Q: What is the target?

A: It is a TscA-family antitoxin from a type II toxin-antitoxin system of Mammaliicoccus, possibly just one domain of the protein. The site combines helical surfaces, bearing both acidic and nonpolar side chains, with neighbouring strands and a loop.

Q: The target sequence is MNGEERVILTEVVEILEAVVEDKRETYTLVTEFNGDKTFLKVDREKQLESSIEWAINHIEGNIDLGIKK

The starting antibody Fv is VH: QVQLVQSGAEVKKPGSSVKVSCKASGGTRGSLVLGWVRQAPGQGLEWVGSVRPLLGETNYARKFQGRVTITADKSSNIAYMELTSLRFEDTAVYYCARGPFVLNISSPSIYYVDMYVWGQGTTVTVSS VL: QSALTQPPSASGSPGQSVTISCTGTYNDIGKLYFVSWYQQHAGKVPKLMIFEDDSRASGVPDRFSGSKSGNTASLTVSGLQAEDEADYYCSSALGDETVTVFGGGTKLTVL

Backbone model:
């Protein structure tokens, strides 16, 4: 595993550990299109789902797993 | 139930250094950004800097660049702030703080924007 | 000199509303980012009240509200109570960076 892949996986761990620790009823998610940010208020279920989806995309987008899309 | 417990008060001479510790406990995994904030007697809050404990990435206020070093040991859940070349105006209470994050789902980035849990503070007195 | 300007003091009577402003002082700052508000009672550690511009922290009553327009953020405390007497600090990320700045603080007195 090279240094860039190690950083990617460490960032995934950082986010997943943060969402496990930060237990709230309401969260803000940021979405961005052409530099324009939108702030969404979501519950914990959506925050967990979004964090997991982000982690999957972060790994797949930066690490070649050899998985057909 | 995250708790931040800081090291005890320090009395230092001008030109010396101080290293303040901050230990996280109470069910924390220790991955959230840890910030350092100071407050001189009768004065307001002043941001010193921060560290991402897993990556070791730091950000310092321009005023402290070159004099401050912030580190974290993920395995022990202890972070440190070291301030060198101490001056009388560095006399302050130094706080560590940790808080929630904001996730940007459209970009591989996170924002660390607030400080929900605060340590009890460490008084640093610089006197001759 | 703080990059964020707050009035040094504010006051109101019980039951009234008070608004504390927080304004960016750099010429090229168009917006404040991720504004937070902290309450500090005398001799106590700061407590997060409002974060991400207008979100209340856990356990903060809804009489505390935040808003932001351009380079000015506001904390409004409605239905003032004696326990609201404290120092209040705003903070913002500087230019969408990971660097944070605090305002100079506002002493709120409840008359």

How should I read the results?

A: Every structure and outcome here reflects a prediction model's view of the interface, not a laboratory measurement. Antibody residues carry H: or L: for the heavy or light chain, and target residues have no prefix. Numbering is sequential along each chain. Each design is built on the current lead and compared with it.

Q: What does H:Arg52→Leu do in CDR-H2?

A: The design scores below the starting antibody, which remains the lead. The arginine forms a salt bridge with Glu14, whereas leucine finds no stable partner. The pose shifts, H:Lys74 pairs with Glu14 instead, and H:Ser31 loses Glu17. This acidic helix face appears to favor a positive charge at position 52.

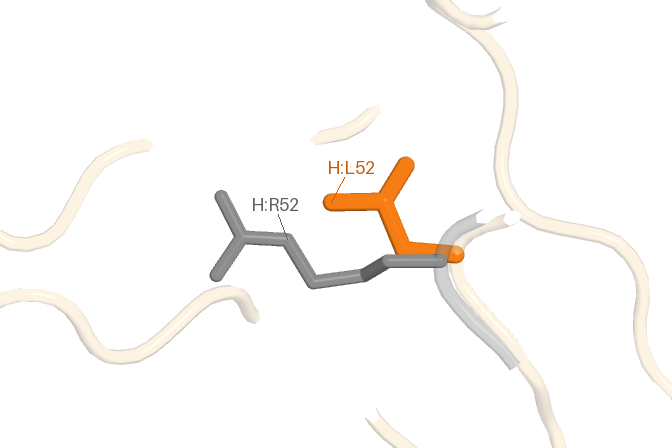
H:Arg52→Leu, with the old binder overlaid on the new pose and no target residue near enough to draw; close-ups show old side chains in gray, new ones in orange and target residues in blue. Only one of the repeated predictions is pictured each time, with dashes for its possible hydrogen bonds; the text goes by what most predictions agree on, which may be fewer bonds.

Q: What about H:Thr58→Ala + H:Tyr112→Trp, in CDR-H2 and CDR-H3?

A: The score is essentially unchanged, so neither is kept. Position 58 makes no lasting target contact with either residue. Tryptophan gives up the tyrosine's hydrogen bond to Glu14, which suggests that this bond is dispensable.

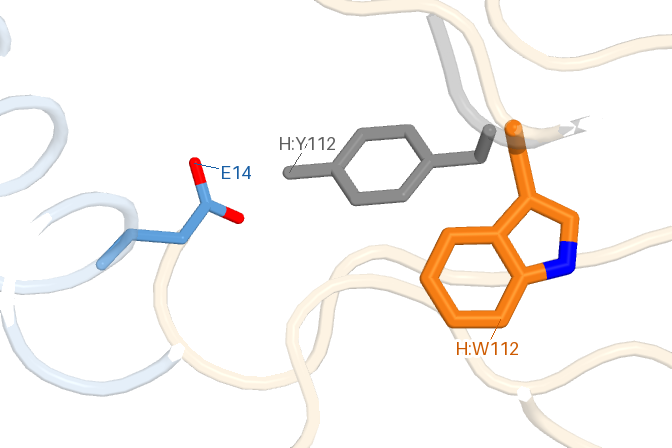
H:Tyr112→Trp, shown with Glu14.

Q: And H:Asn104→Ile + L:Phe34→Tyr, in CDR-H3 and CDR-L1?

A: This design is less likely to bind, by the model, and is dropped. Isoleucine still lies against Val30 but cannot make asparagine's hydrogen bond to Glu32. Either aromatic residue at L:34 meets Phe39. The missing bond is a plausible cause, though the substitutions are not tested separately.

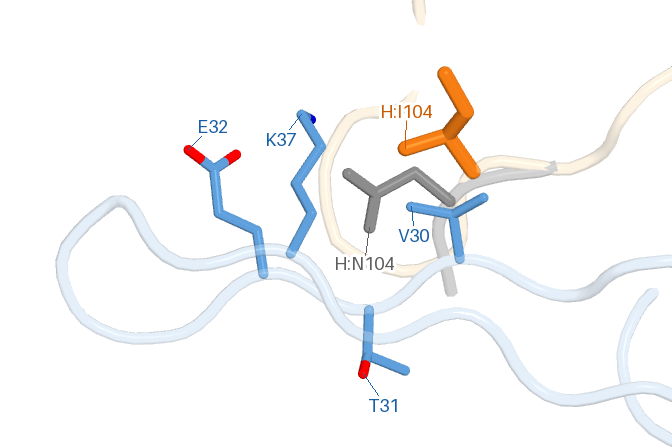
H:Asn104→Ile, shown with Val30, Thr31, Glu32 and Lys37.

Q: How does H:Leu32→His + H:Ser107→Thr fare, in CDR-H1 and CDR-H3?

A: The modelled interaction gets stronger, and this becomes the current lead. Histidine keeps leucine's contacts with Ala18 and Glu21, and its polar ring allows a hydrogen bond to the Ala18 backbone. Threonine, like serine, only grazes Glu32. The visible gain is at position 32, but the credit belongs to the pair.

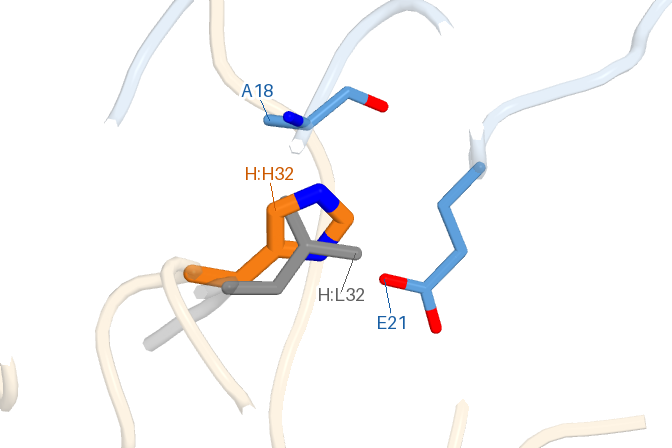
H:Leu32→His, shown with Ala18 and Glu21.

Q: What happens with H:Leu55→Met in CDR-H2?

A: It scores level with the current lead, and leucine stays. Methionine still covers Thr10 and Glu11 but loses Val7. Either nonpolar side chain seems adequate for this stretch of helix.

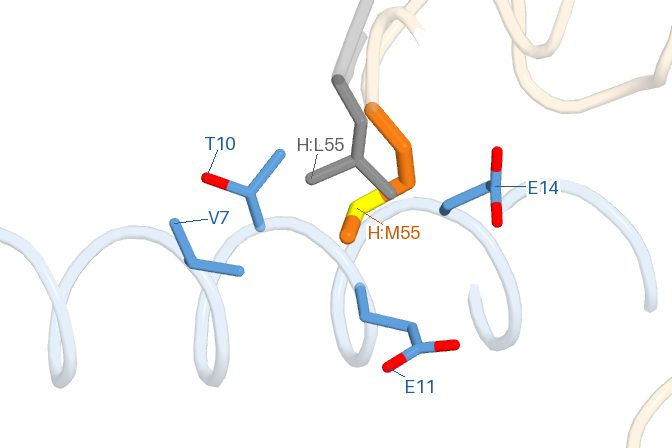
H:Leu55→Met, shown with Val7, Thr10, Glu11 and Glu14.

Q: And H:Phe101→Val + H:Val102→Ser, neighbours in CDR-H3?

A: The pair is inferior by the score and is set aside. Phenylalanine spans Ile15, Ala18 and Val19, while the smaller valine reaches only Ile15. Next door, serine gives up valine's packing against Thr28 and merely brushes Val30. Reduced nonpolar contact probably costs something, but either substitution could be responsible.

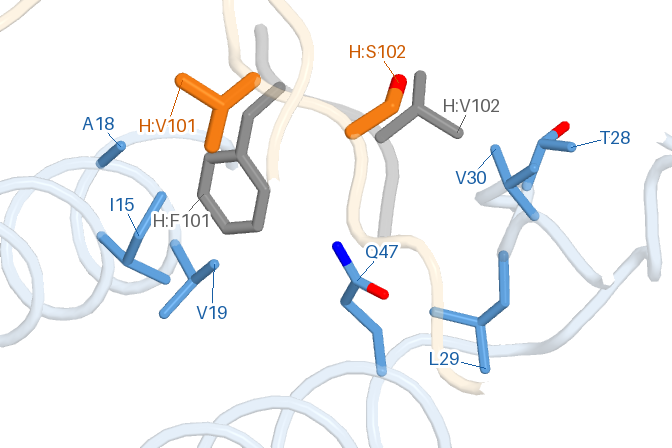
H:Phe101→Val + H:Val102→Ser, shown with Ile15, Ala18, Val19, Thr28, Leu29, Val30 and Gln47.

Q: What does H:Pro108→Leu do further along CDR-H3?

A: By the model, it is more likely to bind, and it takes over as the current lead. Proline hardly reaches Trp54. Leucine rests against Trp54 and Asn57, and its backbone hydrogen-bonds to Trp54, while H:Thr107 settles against Glu32. A longer nonpolar side chain and a less constrained backbone may both help the loop fit this helix.

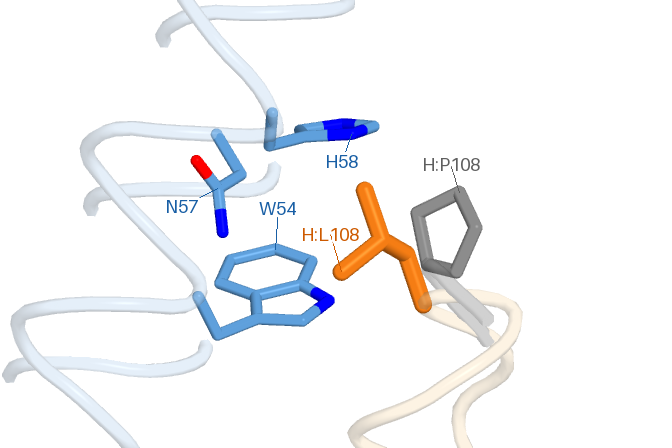
H:Pro108→Leu, shown with Trp54, Asn57 and His58.

Q: What about H:Phe101→Ile?

A: The modelled interaction holds steady, and phenylalanine is retained. Isoleucine keeps Ile15 but loses Ala18 and Val19, while H:Ile110 picks up Glu11. An aromatic ring therefore seems unnecessary. Valine showed the same losses, so the earlier drop may owe something to H:Ser102 or to valine's smaller size.

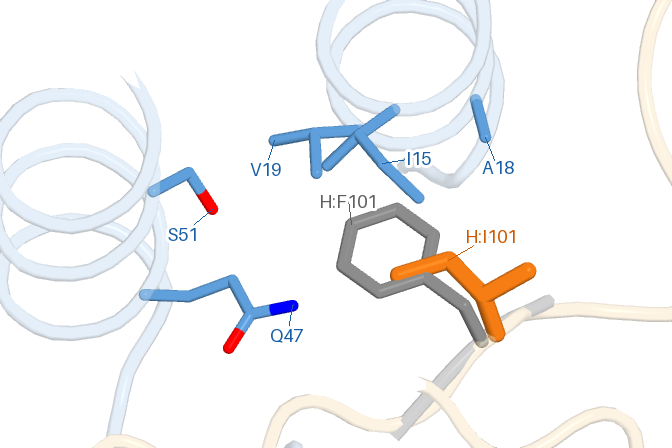
H:Phe101→Ile, shown with Ile15, Ala18, Val19, Gln47 and Ser51.

Q: How does H:Ile105→Asn fare, in the middle of CDR-H3?

A: The modelled interaction gets weaker, so isoleucine stays. Both residues make a backbone-to-backbone hydrogen bond with Val30. Asparagine adds a bond to the Ser50 backbone but abandons the packing against Leu29 and Thr31. Nonpolar cover on this strand is apparently worth more than the new polar contact.

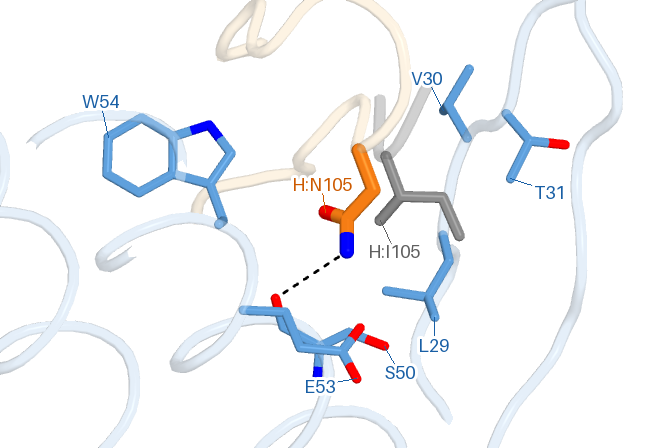
H:Ile105→Asn, shown with Leu29, Val30, Thr31, Ser50, Glu53 and Trp54.

Q: And H:Arg29→Lys in CDR-H1?

A: It scores about the same, and the lead is unchanged. Arginine lies along Glu17 and forms a salt bridge with it, while lysine only skims Glu17 and Glu21. That bridge seems to add little, perhaps because water competes well for such charges.

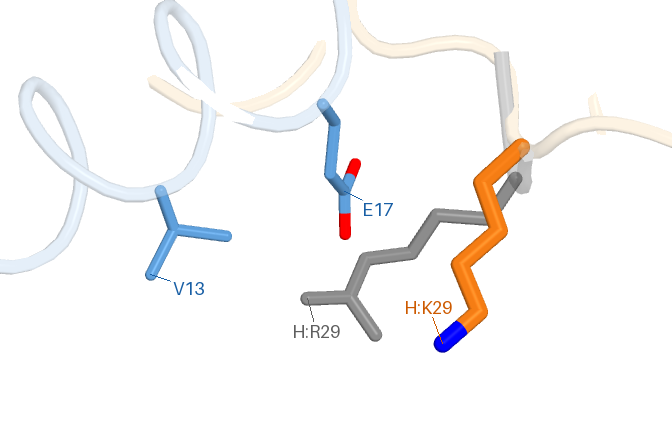
H:Arg29→Lys, shown with Val13 and Glu17.

Q: What comes of H:Pro100→Gln, near the start of CDR-H3?

A: This design is superior by the score and is now the current lead. Glutamine preserves proline's contact with Arg24 and adds a hydrogen bond to Asp22, which proline's ring cannot supply. The light chain also gains, with L:Tyr33 meeting Phe39 and L:Glu52 bonding to the backbone of target Thr28. An amide appears well suited to this charged loop.

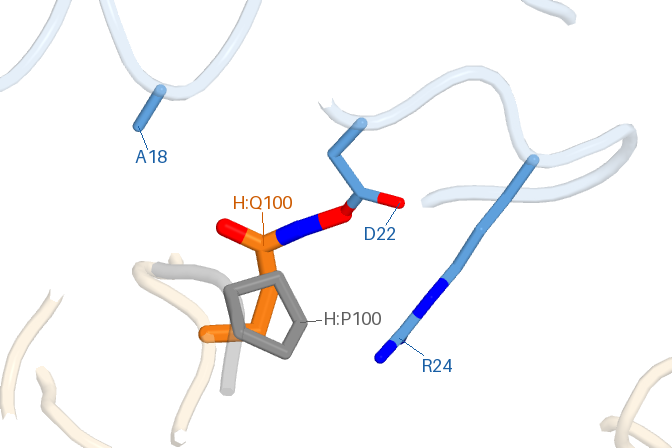
H:Pro100→Gln, shown with Ala18, Asp22 and Arg24.

Q: What about H:Thr28→Ile in CDR-H1?

A: It scores below the current lead and is discarded. Threonine both touches and hydrogen-bonds to Glu21. Isoleucine contacts Val20 and Glu21 but has no hydroxyl to offer. H:Gln100 also loses Arg24, and L:Tyr33 loses Phe39, so the cost may extend beyond the local bond.

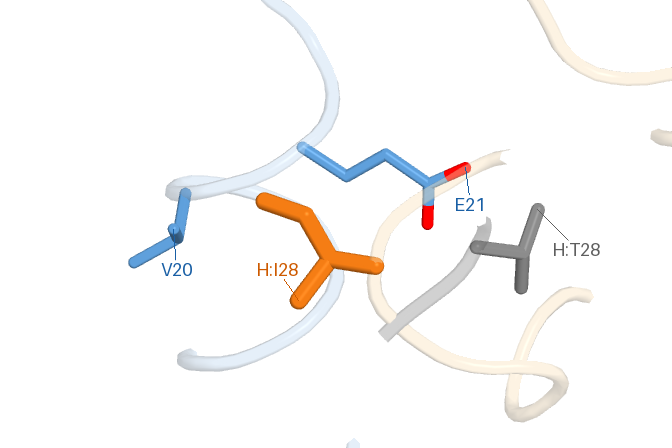
H:Thr28→Ile, shown with Val20 and Glu21.

Q: And H:Leu103→Trp in CDR-H3?

A: The model makes it far less likely to bind, and leucine stays. Both side chains sit among Ile15, Ser51 and Trp54, but with tryptophan the backbone-to-backbone hydrogen bond to Val30 disappears. So does the salt bridge from H:Arg52 to Glu11. The bulky ring probably overfills the space between the helices and pushes the loop away from the strand.

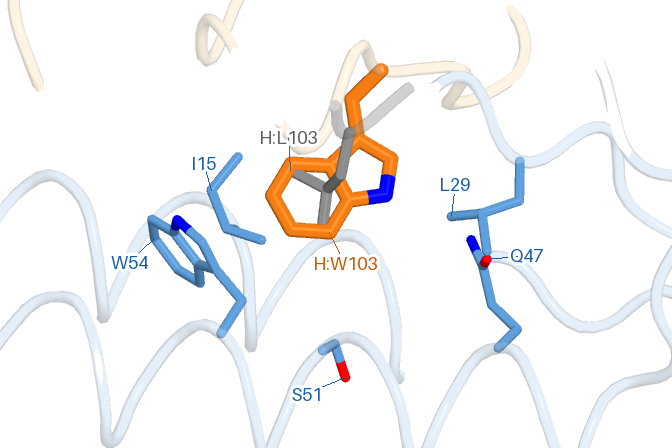
H:Leu103→Trp, shown with Ile15, Leu29, Gln47, Ser51 and Trp54.

Q: What does H:Gly30→Asn do in CDR-H1?

A: The score hardly moves, and glycine is kept. Glycine has no consistent contact, and asparagine only just reaches Glu21. H:His32 trades Glu21 for Glu14, and H:Thr28 loses its bond to Glu21. That bond alone is thus unlikely to explain the drop with H:Ile28.

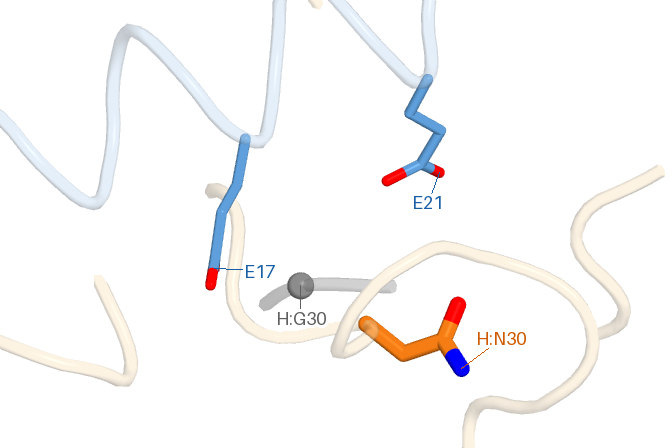
H:Gly30→Asn, shown with Glu17 and Glu21.

Q: How about H:Gly30→Arg + H:Ser31→Ala in the same loop?

A: The design is neither more nor less likely to bind, by the model, so the lead stands. Arginine creates a salt bridge with Glu17, while alanine loses serine's faint contacts with Glu14 and Glu17. Unless the substitutions offset each other, pairing with Glu17 again seems to count for little.

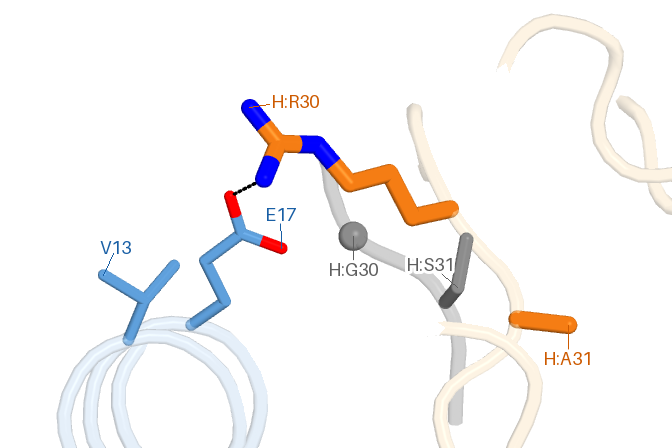
H:Gly30→Arg + H:Ser31→Ala, shown with Val13 and Glu17.

Q: What happens with H:Thr28→Ile + H:Leu54→Ala, in CDR-H1 and CDR-H2?

A: The modelled interaction gets much weaker, and the pair is rejected. Position 28 loses Glu21, and alanine leaves the patch on Val13 and Glu14 that leucine covers. The H:Arg52 bridge to Glu14 also breaks. Since H:Thr28→Ile alone costs less, H:Leu54 probably helps seat CDR-H2 on the helix.

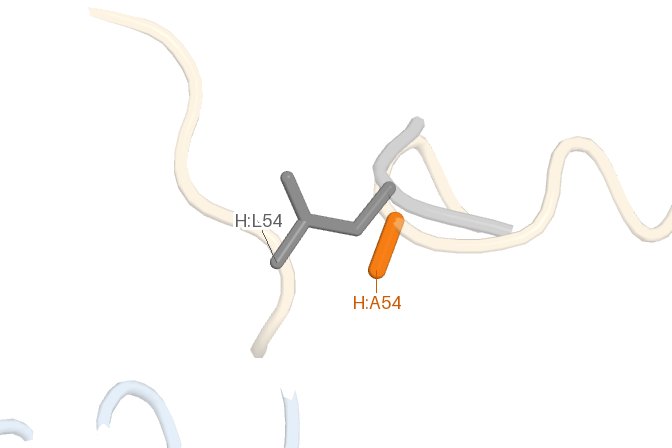
H:Leu54→Ala, with the old binder overlaid on the new pose and no target residue near enough to draw.

Q: And H:His32→Tyr + H:Gln100→Pro?

A: This design is inferior by the score and is not kept. Tyrosine meets Ala18 and Glu21 much as histidine does. Proline forfeits the hydrogen bond to Asp22 and scarcely reaches Arg24, and L:Glu52 loses its bond to the backbone of target Thr28. This agrees with the earlier preference for glutamine, although tyrosine's own effect remains unknown.

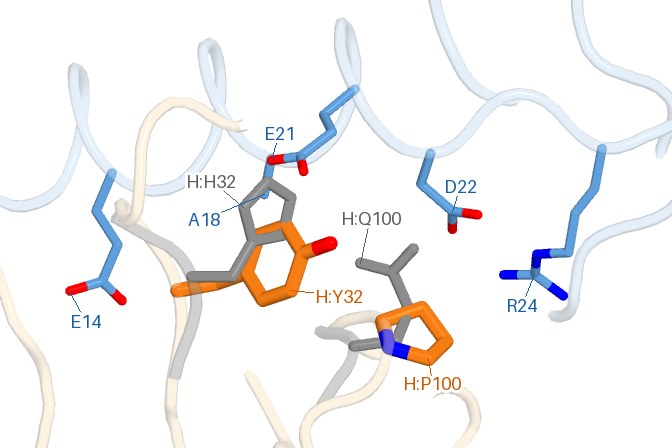
H:His32→Tyr + H:Gln100→Pro, shown with Glu14, Ala18, Glu21, Asp22 and Arg24.

Q: Which design is best overall?

A: It is the one carrying H:Leu32→His + H:Pro100→Gln + H:Ser107→Thr + H:Pro108→Leu. It scores far above the starting antibody, and its interface is predicted with confidence.

Its sequence is VH: QVQLVQSGAEVKKPGSSVKVSCKASGGTRGSHVLGWVRQAPGQGLEWVGSVRPLLGETNYARKFQGRVTITADKSSNIAYMELTSLRFEDTAVYYCARGQFVLNISTLSIYYVDMYVWGQGTTVTVSS VL: QSALTQPPSASGSPGQSVTISCTGTYNDIGKLYFVSWYQQHAGKVPKLMIFEDDSRASGVPDRFSGSKSGNTASLTVSGLQAEDEADYYCSSALGDETVTVFGGGTKLTVL

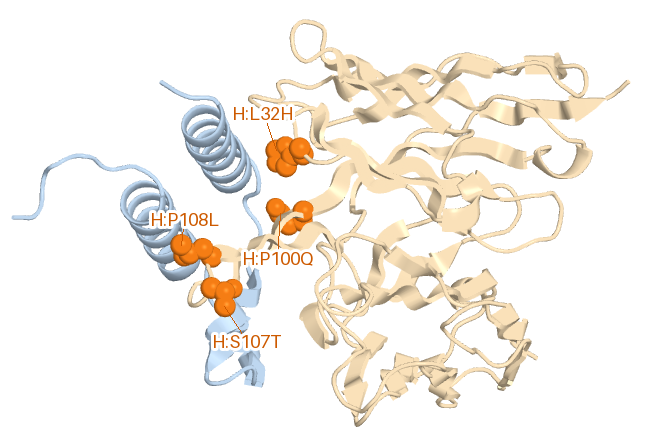
The final complex, with the target in pale blue, the binder in pale orange and side chains that differ from the start as orange spheres.

Q: What does this target want from a binder?

A: The predictions favor a CDR-H3 that pairs its backbone with Val30, through H:Leu103 and H:Ile105, and lays medium-sized nonpolar side chains on the surrounding surface. H:Leu103 fits among Ile15, Ser51 and Trp54, H:Ile105 covers Thr31, and H:Leu108 meets Trp54 and Asn57. Position H:101 accepts phenylalanine or isoleucine against Ile15. Polar partners appear useful alongside these: H:Gln100 for Asp22 and, less certainly, H:Asn104 for Glu32.

On the acidic helix, the model favors positive H:Arg52 at Glu11 and Glu14, flanked by nonpolar H:Leu54 and leucine or methionine at H:55. Near Glu21, it prefers threonine to isoleucine at H:28, and H:His32 is favored together with H:Thr107. The light chain supplies aromatic contacts with Phe39 and polar ones with target Thr28 and Lys41, though their importance is largely untested.

The predictions argue against tryptophan at H:103, asparagine at H:105, proline at H:100 or H:108, removing the charge at H:52 and probably shortening H:54. Salt bridges to Glu17 bring no evident predicted gain.